Student: The target is the chemotaxis protein CheW from Spirochaetota: MDALNKYLFFSVSNDLYCIPIMIVREIIRYEKITPMRDADNYLKGVINLRGKIIPIIDMRLKFGIEAKEYDDRTVFIIVDINGDKEVYNVGIAVDSVSDVIDVNSNQIEKTPEVGFKLKTEYLKGIAKIKNQIAMIIDMNKIVKTEDIIELTN

The starting minibinder is: QEEEEEEEEKEEFKRLQEEFNEASDELEEAKKEDGDNEESKKRFEEMEEEFAELLRMKIRFLQQ

Structure prediction before any mutation:
């Protein structure tokens, strides 16, 4: 389905990333996270969003980048993650959000193996927009459903 | 006066959030119904554009 050409763009450590808007459920300013013990370091914990418990993944930590204290530009992007039997909501903490931009298929290229800090397994490809490139993230590869199920149960 | 401006921003943000949730639900429903029908595909594209615009408005609001 080619109707999913619109992407939400965001930044982590001065690098530009994007995800399809169709998986985005909500974007909010950061809020205090309730920490979780025994989780991987990138799984900061959970927040209570209008009665629903949402796990928060810190994208800097997920990418192996040095942590940064959250500030007034920090955003939680709430996305849908497809599990085997149901769809889960997960939040990702990013340094900032910037725009929603149309990206045509001819602007998308395979991920090169050279020069990226992120493992190529998390990427669907790269998008070329004007004078910039953005890494297109596969959120189902970023988050393991077994980790989400453990937190929500 | 500063309190009035903060309260207006909270109400506008709440209204935008409600519109966003409604548009997100409608888009999800249209996605399930979308077939090879040209009319349904056009409808989906229009709803997707509306959702994108609401996201842009919300991003702008968050950047204040």
């Amino acid at each position: 389905m080619d109707a999913l050409n619109k992407y939400l763009f965001f930044s982590v450590s001065n690098d530009l990333y994007c995800i399809p808007i169709m998986i985005v459920r909500e974007i909010i300013r950061y809020e205090k996270i309730t920490p979780m013990r025994d989780a991987d370091n990138y799984l900061k914990g959970v927040i209570n969003l209008r009665g629903k418990i949402i796990p928060i993944i810190d994208m800097r930590l997920k990418f192996g980048i040095e942590a940064k204290e959250y500030d007034d530009r920090t955003v939680f992007i709430i996305v849908d993650i497809n599990g085997d039997k149901e769809v889960y909501n997960v939040g990702i903490a990013v340094d900032s959000v910037s725009d929603v931009i149309d990206v045509n298929s001819n602007q998308i290229e395979k991920t090169p193996e050279v020069g990226f800090k992120l493992k190529t397994e998390y990427l669907k490809g790269i998008a070329k927009i004007k004078n910039q490139i953005a890494m297109i993230i596969d959120m189902n590869k970023i988050v393991k459903t077994e980790d989400i199920i453990e937190l929500t149960n | 006066q500063e309190e009035e401006e903060e309260e207006e921003e909270k109400e506008e943000f709440k209204r935008l959030q409600e519109e966003f949730n409604e548009a997100s639900d409608e888009l999800e429903e249209a996605k399930k119904e979308d077939g090879d029908n040209e009319e349904s595909k056009k409808r989906f594209e229009e709803m997707e554009e509306e959702f994108a615009e609401l996201l842009r408005m919300k991003i702008r609001f968050l950047q204040q």

Tutor: All structures here, and all verdicts on whether binding rises, falls or holds, are computed rather than measured.

Student: True or false: methionine in place of the binder's Phe44, with histidine in place of Lys58, changes predicted binding very little.

Tutor: True, so the start remains the running best. Position 44 trades the target's Met22 for its Leu4, and histidine keeps lysine's hydrogen bond to the target's Ile27 backbone.

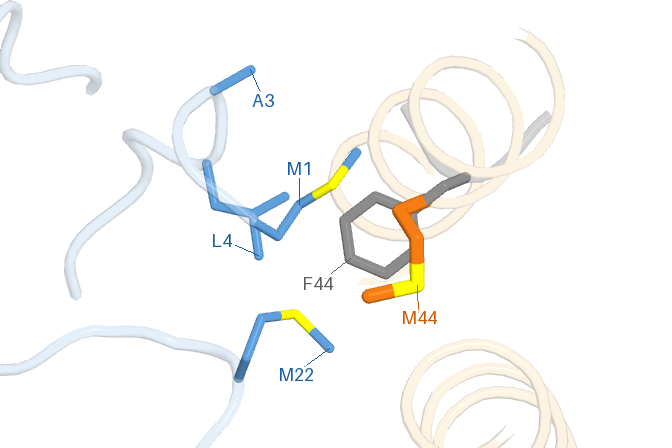
Methionine in place of Phe44 near target Leu4 and Met22, with the old side chain gray, the new orange and target residues blue. Dashes in these pictures mark polar contacts in a single prediction; a bond that most other predictions lack is treated as absent in the text.

Student: Tighter or looser predicted binding with aspartate in place of both Glu28 and Glu53?

Tutor: Neither, really, so neither mutation is kept. Both glutamates lack lasting target contacts, as does Asp53. Asp28 gains a salt bridge to the target's Arg25 but nears its Asp80, so attraction and repulsion may cancel.

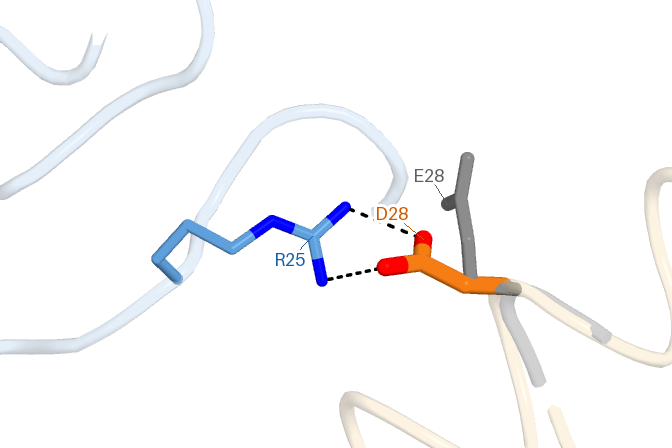
Aspartate in place of Glu28, with target Arg25.

Student: Classify arginine in place of Gln17 plus glycine in place of Glu48: enhancing, neutral or detrimental for predicted affinity?

Tutor: Enhancing, and this mutant becomes the running best. Gln17 rests against the target's Glu26, whereas arginine, long and rich in donors, hydrogen-bonds to the backbone of target Ile21, Met22 and Val24. Glycine gives up most of Glu48's contact with target Lys6. The pair alone cannot show which mutation matters.

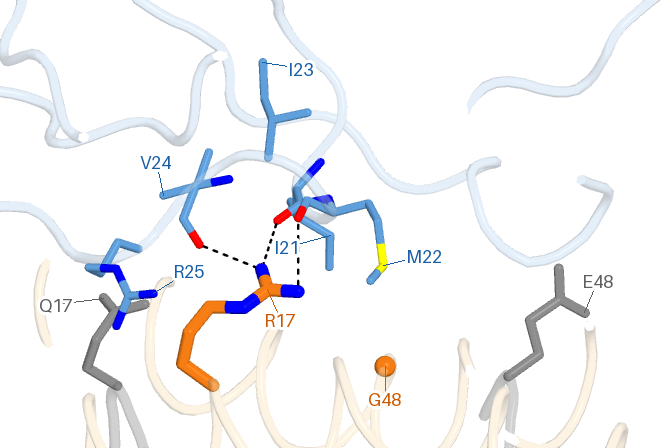
Arginine in place of Gln17 and glycine in place of Glu48, with the old binder laid onto the new pose by target Ile21 through Arg25.

Student: Does modelled binding survive aspartate in place of Glu45 intact?

Tutor: Yes, and it improves, so Asp45 is carried forward. Glutamate holds no regular contact, but the shorter aspartate meets the target's Met1 and Asp2 and hydrogen-bonds to its Ala3 backbone. The binder's Lys41 also gains a salt bridge to Asp2. Together these seem to outweigh having two aspartates close together.

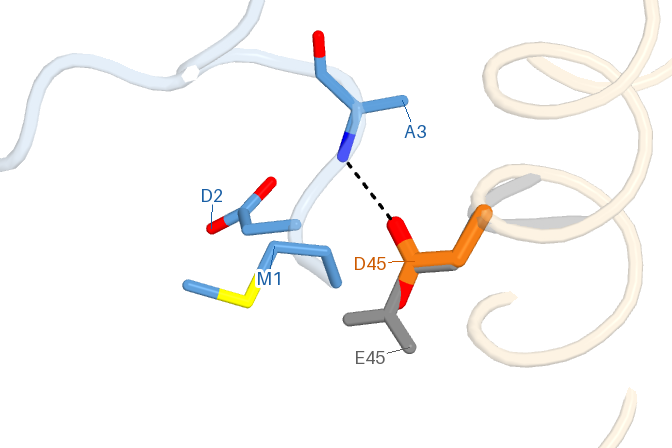
Aspartate in place of Glu45, with target Met1, Asp2 and Ala3.

Student: Does glutamine in place of Arg17 compromise predicted recognition of the target?

Tutor: Yes, so arginine stays. Glutamine still touches the target's Arg25 but loses the backbone hydrogen bonds to Ile21, Met22 and Val24. This lone reversal suggests those bonds are worth more than the cost of arginine's positive charge beside Arg25.

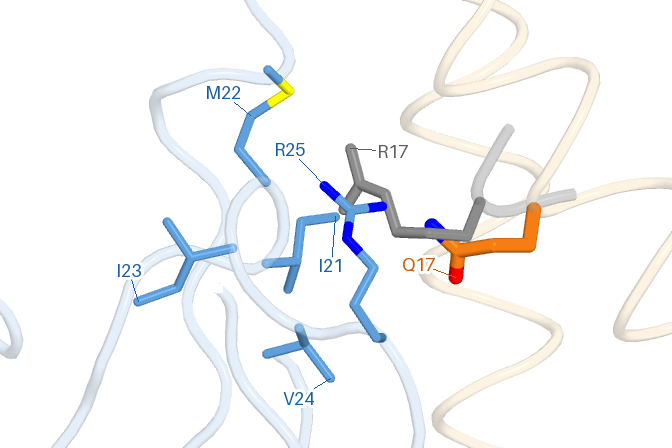
Glutamine in place of Arg17, with target Ile21 through Arg25.

Student: True or false: tyrosine in place of Leu55 leaves computed binding much the same.

Tutor: False; it deteriorates sharply. Leucine nestles among the target's Ile21, Val24, Ile27 and Val100. Tyrosine adds backbone hydrogen bonds to Val24 and Arg25 but loses Ile21 and Val100. Its polar-tipped ring probably fits this hydrophobic patch poorly.

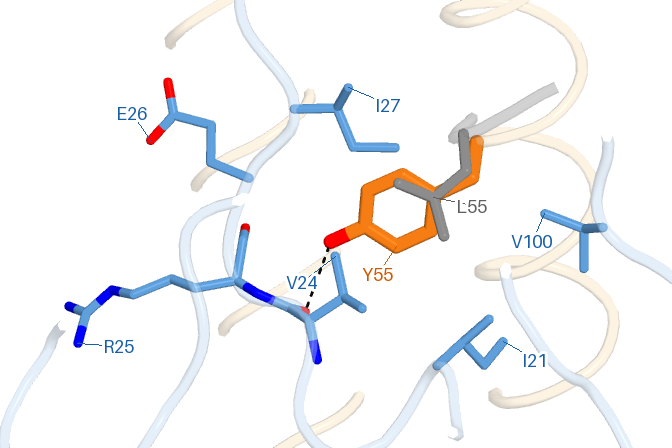
Tyrosine in place of Leu55, with target Ile21, Val24, Arg25, Ile27 and Val100.

Student: Is binding expected to be tighter or looser with proline in place of Gly48 and alanine in place of Leu62?

Tutor: Much looser. Proline touches the target's Ala3 and Lys6 more than glycine does, but may distort the binder's second helix. Alanine keeps target Arg29 and gains Ile28, yet loses leucine's contacts with Ile27 and Val75. Either mutation could be responsible.

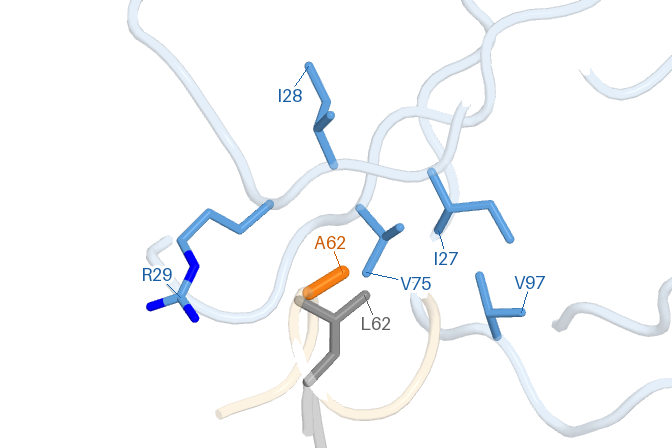
Alanine in place of Leu62, with target Ile27, Ile28, Arg29 and Val75.

Student: How would you classify the predicted effect of lysine in place of Phe20?

Tutor: Detrimental. The ring covers the target's Ala3, Ile21 and Met22. Lysine retains only Met22 of these, and hydrogen-bonds to the Met22 and Val24 backbone while the binder's Arg17 loses its bonds to Ile21 and Met22. It seems to sacrifice hydrophobic cover and compete with its neighbor.

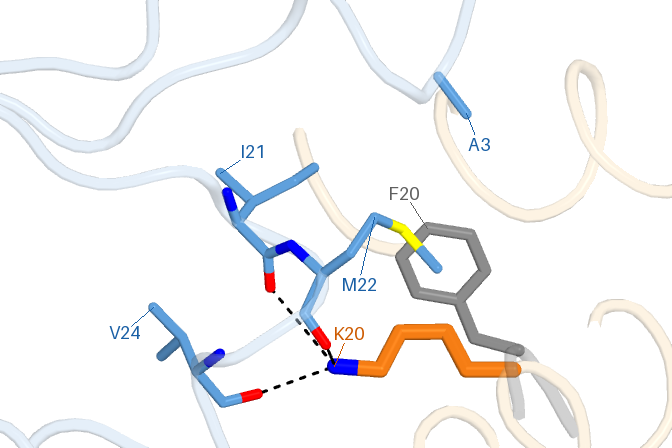
Lysine in place of Phe20, with target Ala3, Ile21, Met22 and Val24.

Student: Does predicted binding come through aspartate in place of Phe13 and valine in place of Leu62 intact?

Tutor: No, it weakens. Phe13 leans on the target's Glu26, a contact that aspartate, sharing Glu26's charge, gives up. Valine keeps target Ile27, Arg29 and Val75 and adds Ile28. That casts suspicion on position 13, without isolating it.

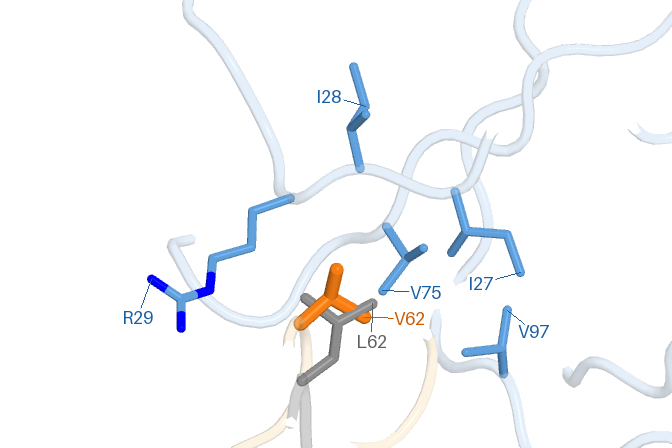
Valine in place of Leu62, with target Ile27, Ile28, Arg29 and Val75.

Student: Is modelled recognition compromised by glycine in place of Ala52 and lysine in place of Leu62?

Tutor: Yes, severely. The mutant cannot be placed reliably on the target, so there are no new contacts to read. Ala52 only grazes the target, but glycine may loosen the helix. Lysine would bring positive charge to where leucine meets the target's Ile27, Val75 and positive Arg29.

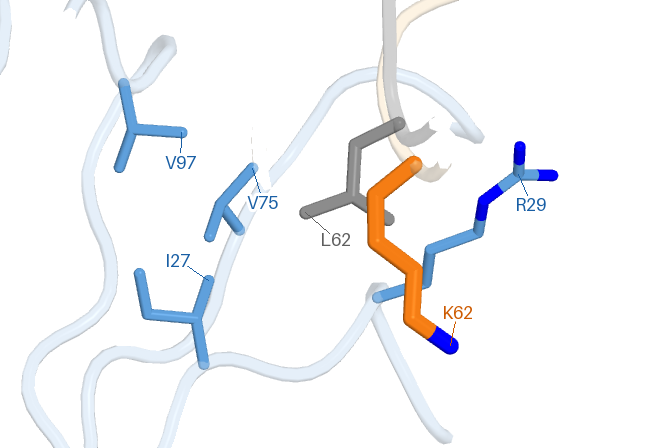
Lysine in place of Leu62, with target Ile27, Arg29 and Val75.

Student: True or false: arginine in place of Lys10 and methionine in place of Phe20 hardly alter predicted binding.

Tutor: False; it deteriorates. Arginine keeps lysine's contact with the target's Arg50, with like charges now close. Methionine holds target Met22 but loses Ala3 and Ile21. That echoes lysine at position 20 and suggests the ring matters, though Arg10 may share the blame.

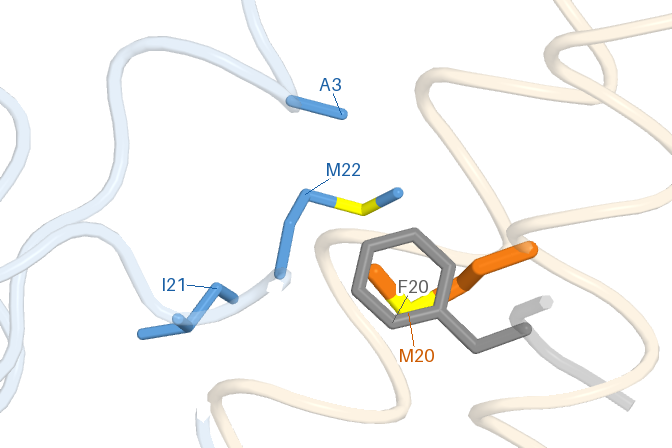
Methionine in place of Phe20, with target Ala3, Ile21 and Met22.

Student: Tighter or looser in the model with phenylalanine in place of Lys10 and tryptophan in place of Gly48?

Tutor: Looser. Phe10 keeps the target's Arg50 and adds Glu26. Tryptophan spreads over target Ala3, Leu4, Lys6, Ile21 and Met22, while the binder's Phe20 loses Ala3 and Ile21. The bulky ring may be displacing a better contact, though its effect is not isolated.

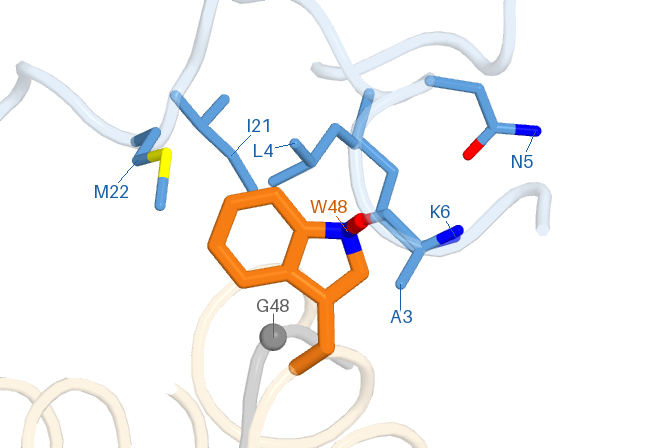
Tryptophan in place of Gly48, with target Ala3 through Lys6, Ile21 and Met22.

Student: Is glutamine in place of Glu49 enhancing, neutral or detrimental for computed affinity?

Tutor: Neutral, so glutamate stays. Its salt bridge to the target's Lys6 becomes a hydrogen bond, which suggests a polar partner suffices there.

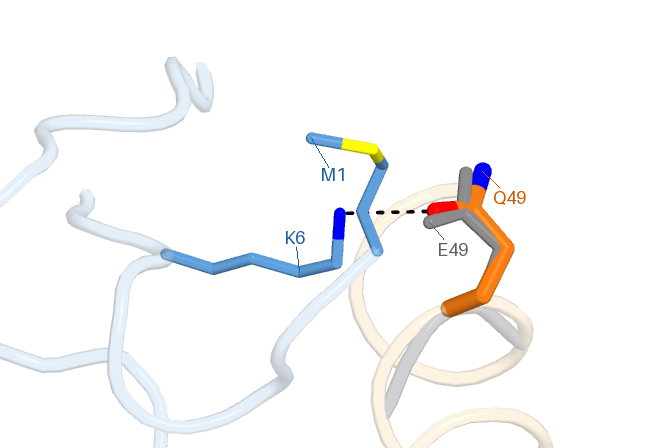
Glutamine in place of Glu49, with target Met1 and Lys6.

Student: Is binding expected to survive asparagine in place of Gln1 and aspartate in place of Asn21?

Tutor: Yes, and it improves, so both join the running best. Position 1 stays clear of the target either way. Asn21 merely brushes the target's Met22 and Arg25, whereas aspartate, similar in size but negative, forms a salt bridge with Arg25. That is the likelier cause, though neither mutation appears alone.

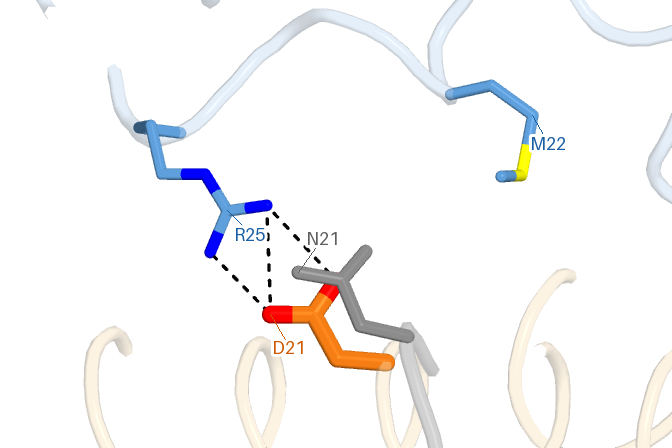
Aspartate in place of Asn21, with target Met22 and Arg25.

Student: Do aspartate in place of Glu28 and lysine in place of Gln63 compromise predicted recognition?

Tutor: No, it is about the same, and neither is kept. Position 28 engages nothing before or after. Gln63 skims the target's Val97 and Ser98, and lysine hydrogen-bonds to the Ser98 backbone with no evident benefit.

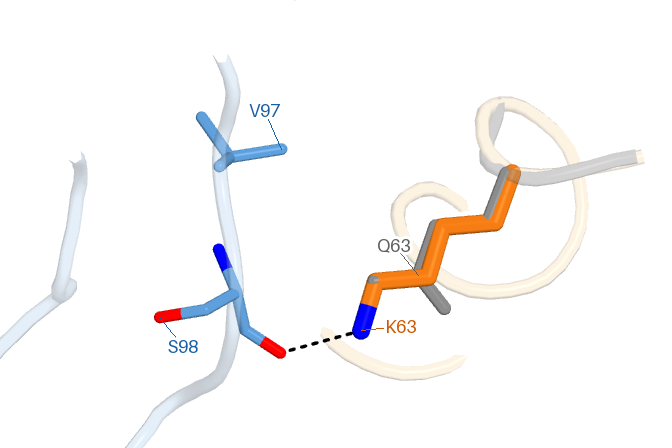
Lysine in place of Gln63, with target Val97 and Ser98.

Student: True or false: aspartate in place of Glu28 with arginine in place of Lys41 changes modelled binding very little.

Tutor: False; it deteriorates. Position 28 remains out of contact, and arginine keeps lysine's salt bridge to the target's Asp2. The contacts do not explain the loss.

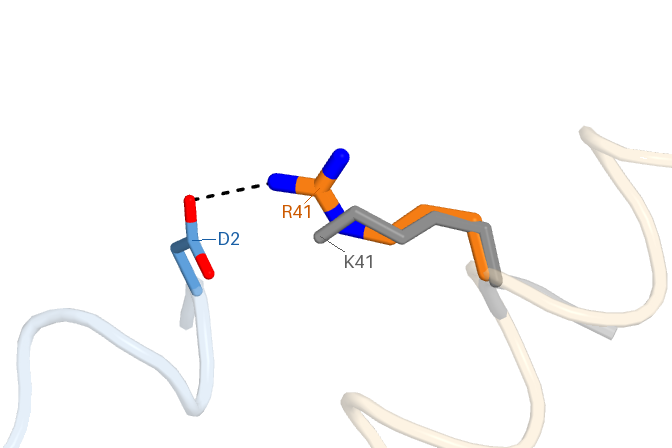
Arginine in place of Lys41, with target Asp2.

Student: Tighter or looser predicted binding after lysine in place of Glu22 and aspartate in place of Glu28?

Tutor: Neither, so the running best stands. Both positions lack lasting target contacts before and after, which probably explains why even a charge reversal is tolerated.

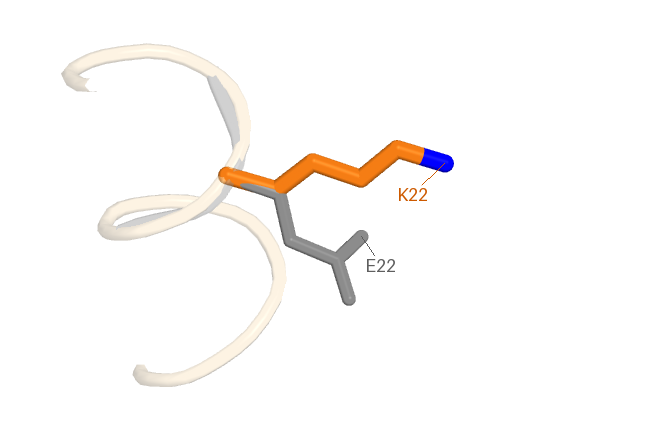
Lysine in place of Glu22, with no target residue close enough to draw.

Student: Classify arginine in place of Lys41, on its own, for predicted affinity.

Tutor: Detrimental. This time the salt bridge to the target's Asp2 disappears. Since the earlier Arg41 mutant keeps that bridge and also suffers, its loss cannot be the whole reason, but lysine appears to suit the site better.

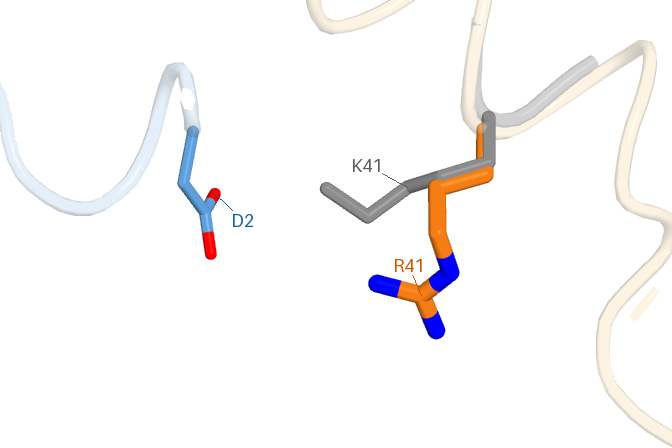
Arginine in place of Lys41 as a single mutation, with target Asp2.

Student: Does computed binding survive glutamine in place of Arg17 and lysine in place of Glu19 intact?

Tutor: No, it weakens greatly. Glutamine bonds to the target's Arg25 backbone but forfeits arginine's bonds to Ile21, Met22 and Val24. This fits the earlier reversal, though Lys19, out of contact like the glutamate it replaces, may contribute.

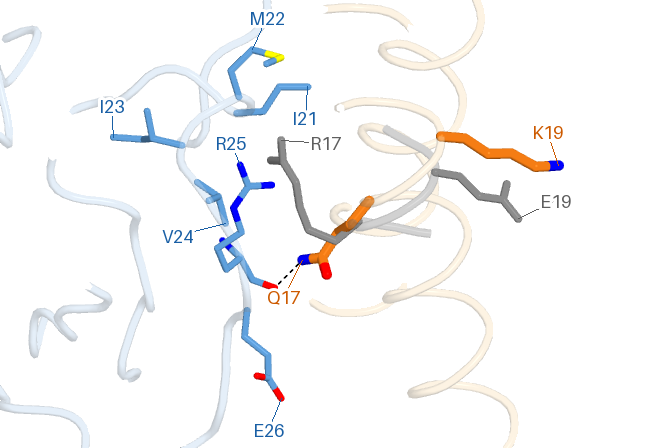
Glutamine in place of Arg17 and lysine in place of Glu19, with target Ile21 through Glu26.

Student: Which design is best overall?

Tutor: The one carrying Asn1, Arg17, Asp21, Asp45 and Gly48. It is predicted to bind far better than the start, with a confidently modelled interface. Its sequence is: NEEEEEEEEKEEFKRLREEFDEASDELEEAKKEDGDNEESKKRFDEMGEEFAELLRMKIRFLQQ

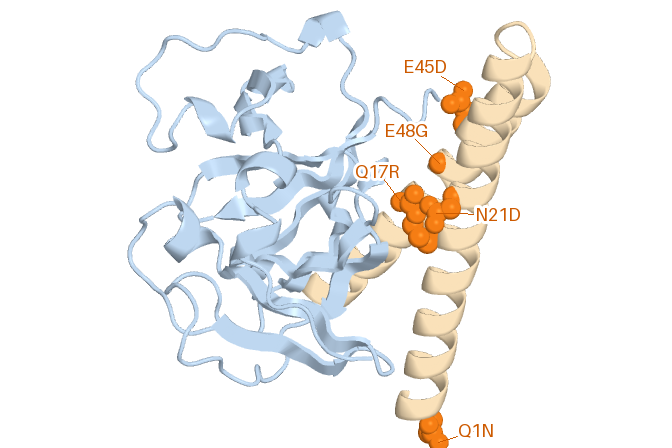
The final complex, with the target pale blue, the binder pale orange and side chains that differ from the start as orange spheres.

Student: What does this target want from a binder?

Tutor: The predictions favor a hydrophobic center: Leu55 among the target's Ile21, Val24, Ile27 and Val100, and Phe20 over its Ala3, Ile21 and Met22. The binder's Phe44, Ile59 and Leu62 extend that surface, although the evidence for their individual needs is weaker.

Around it, they favor arginine at binder position 17 to bond with the target's backbone, aspartate at 45 and lysine at 41 against the target's N-terminus, and probably aspartate at 21 facing its Arg25. Glutamate or glutamine at 49 serves target Lys6.

They argue against tyrosine at 55, lysine at 20, glutamine at 17 and arginine at 41. With less certainty, because these come in pairs, they also disfavor proline or tryptophan at 48, alanine or lysine at 62, glycine at 52 and aspartate at 13. Extra hydrogen bonds do not appear to repay lost hydrophobic fit.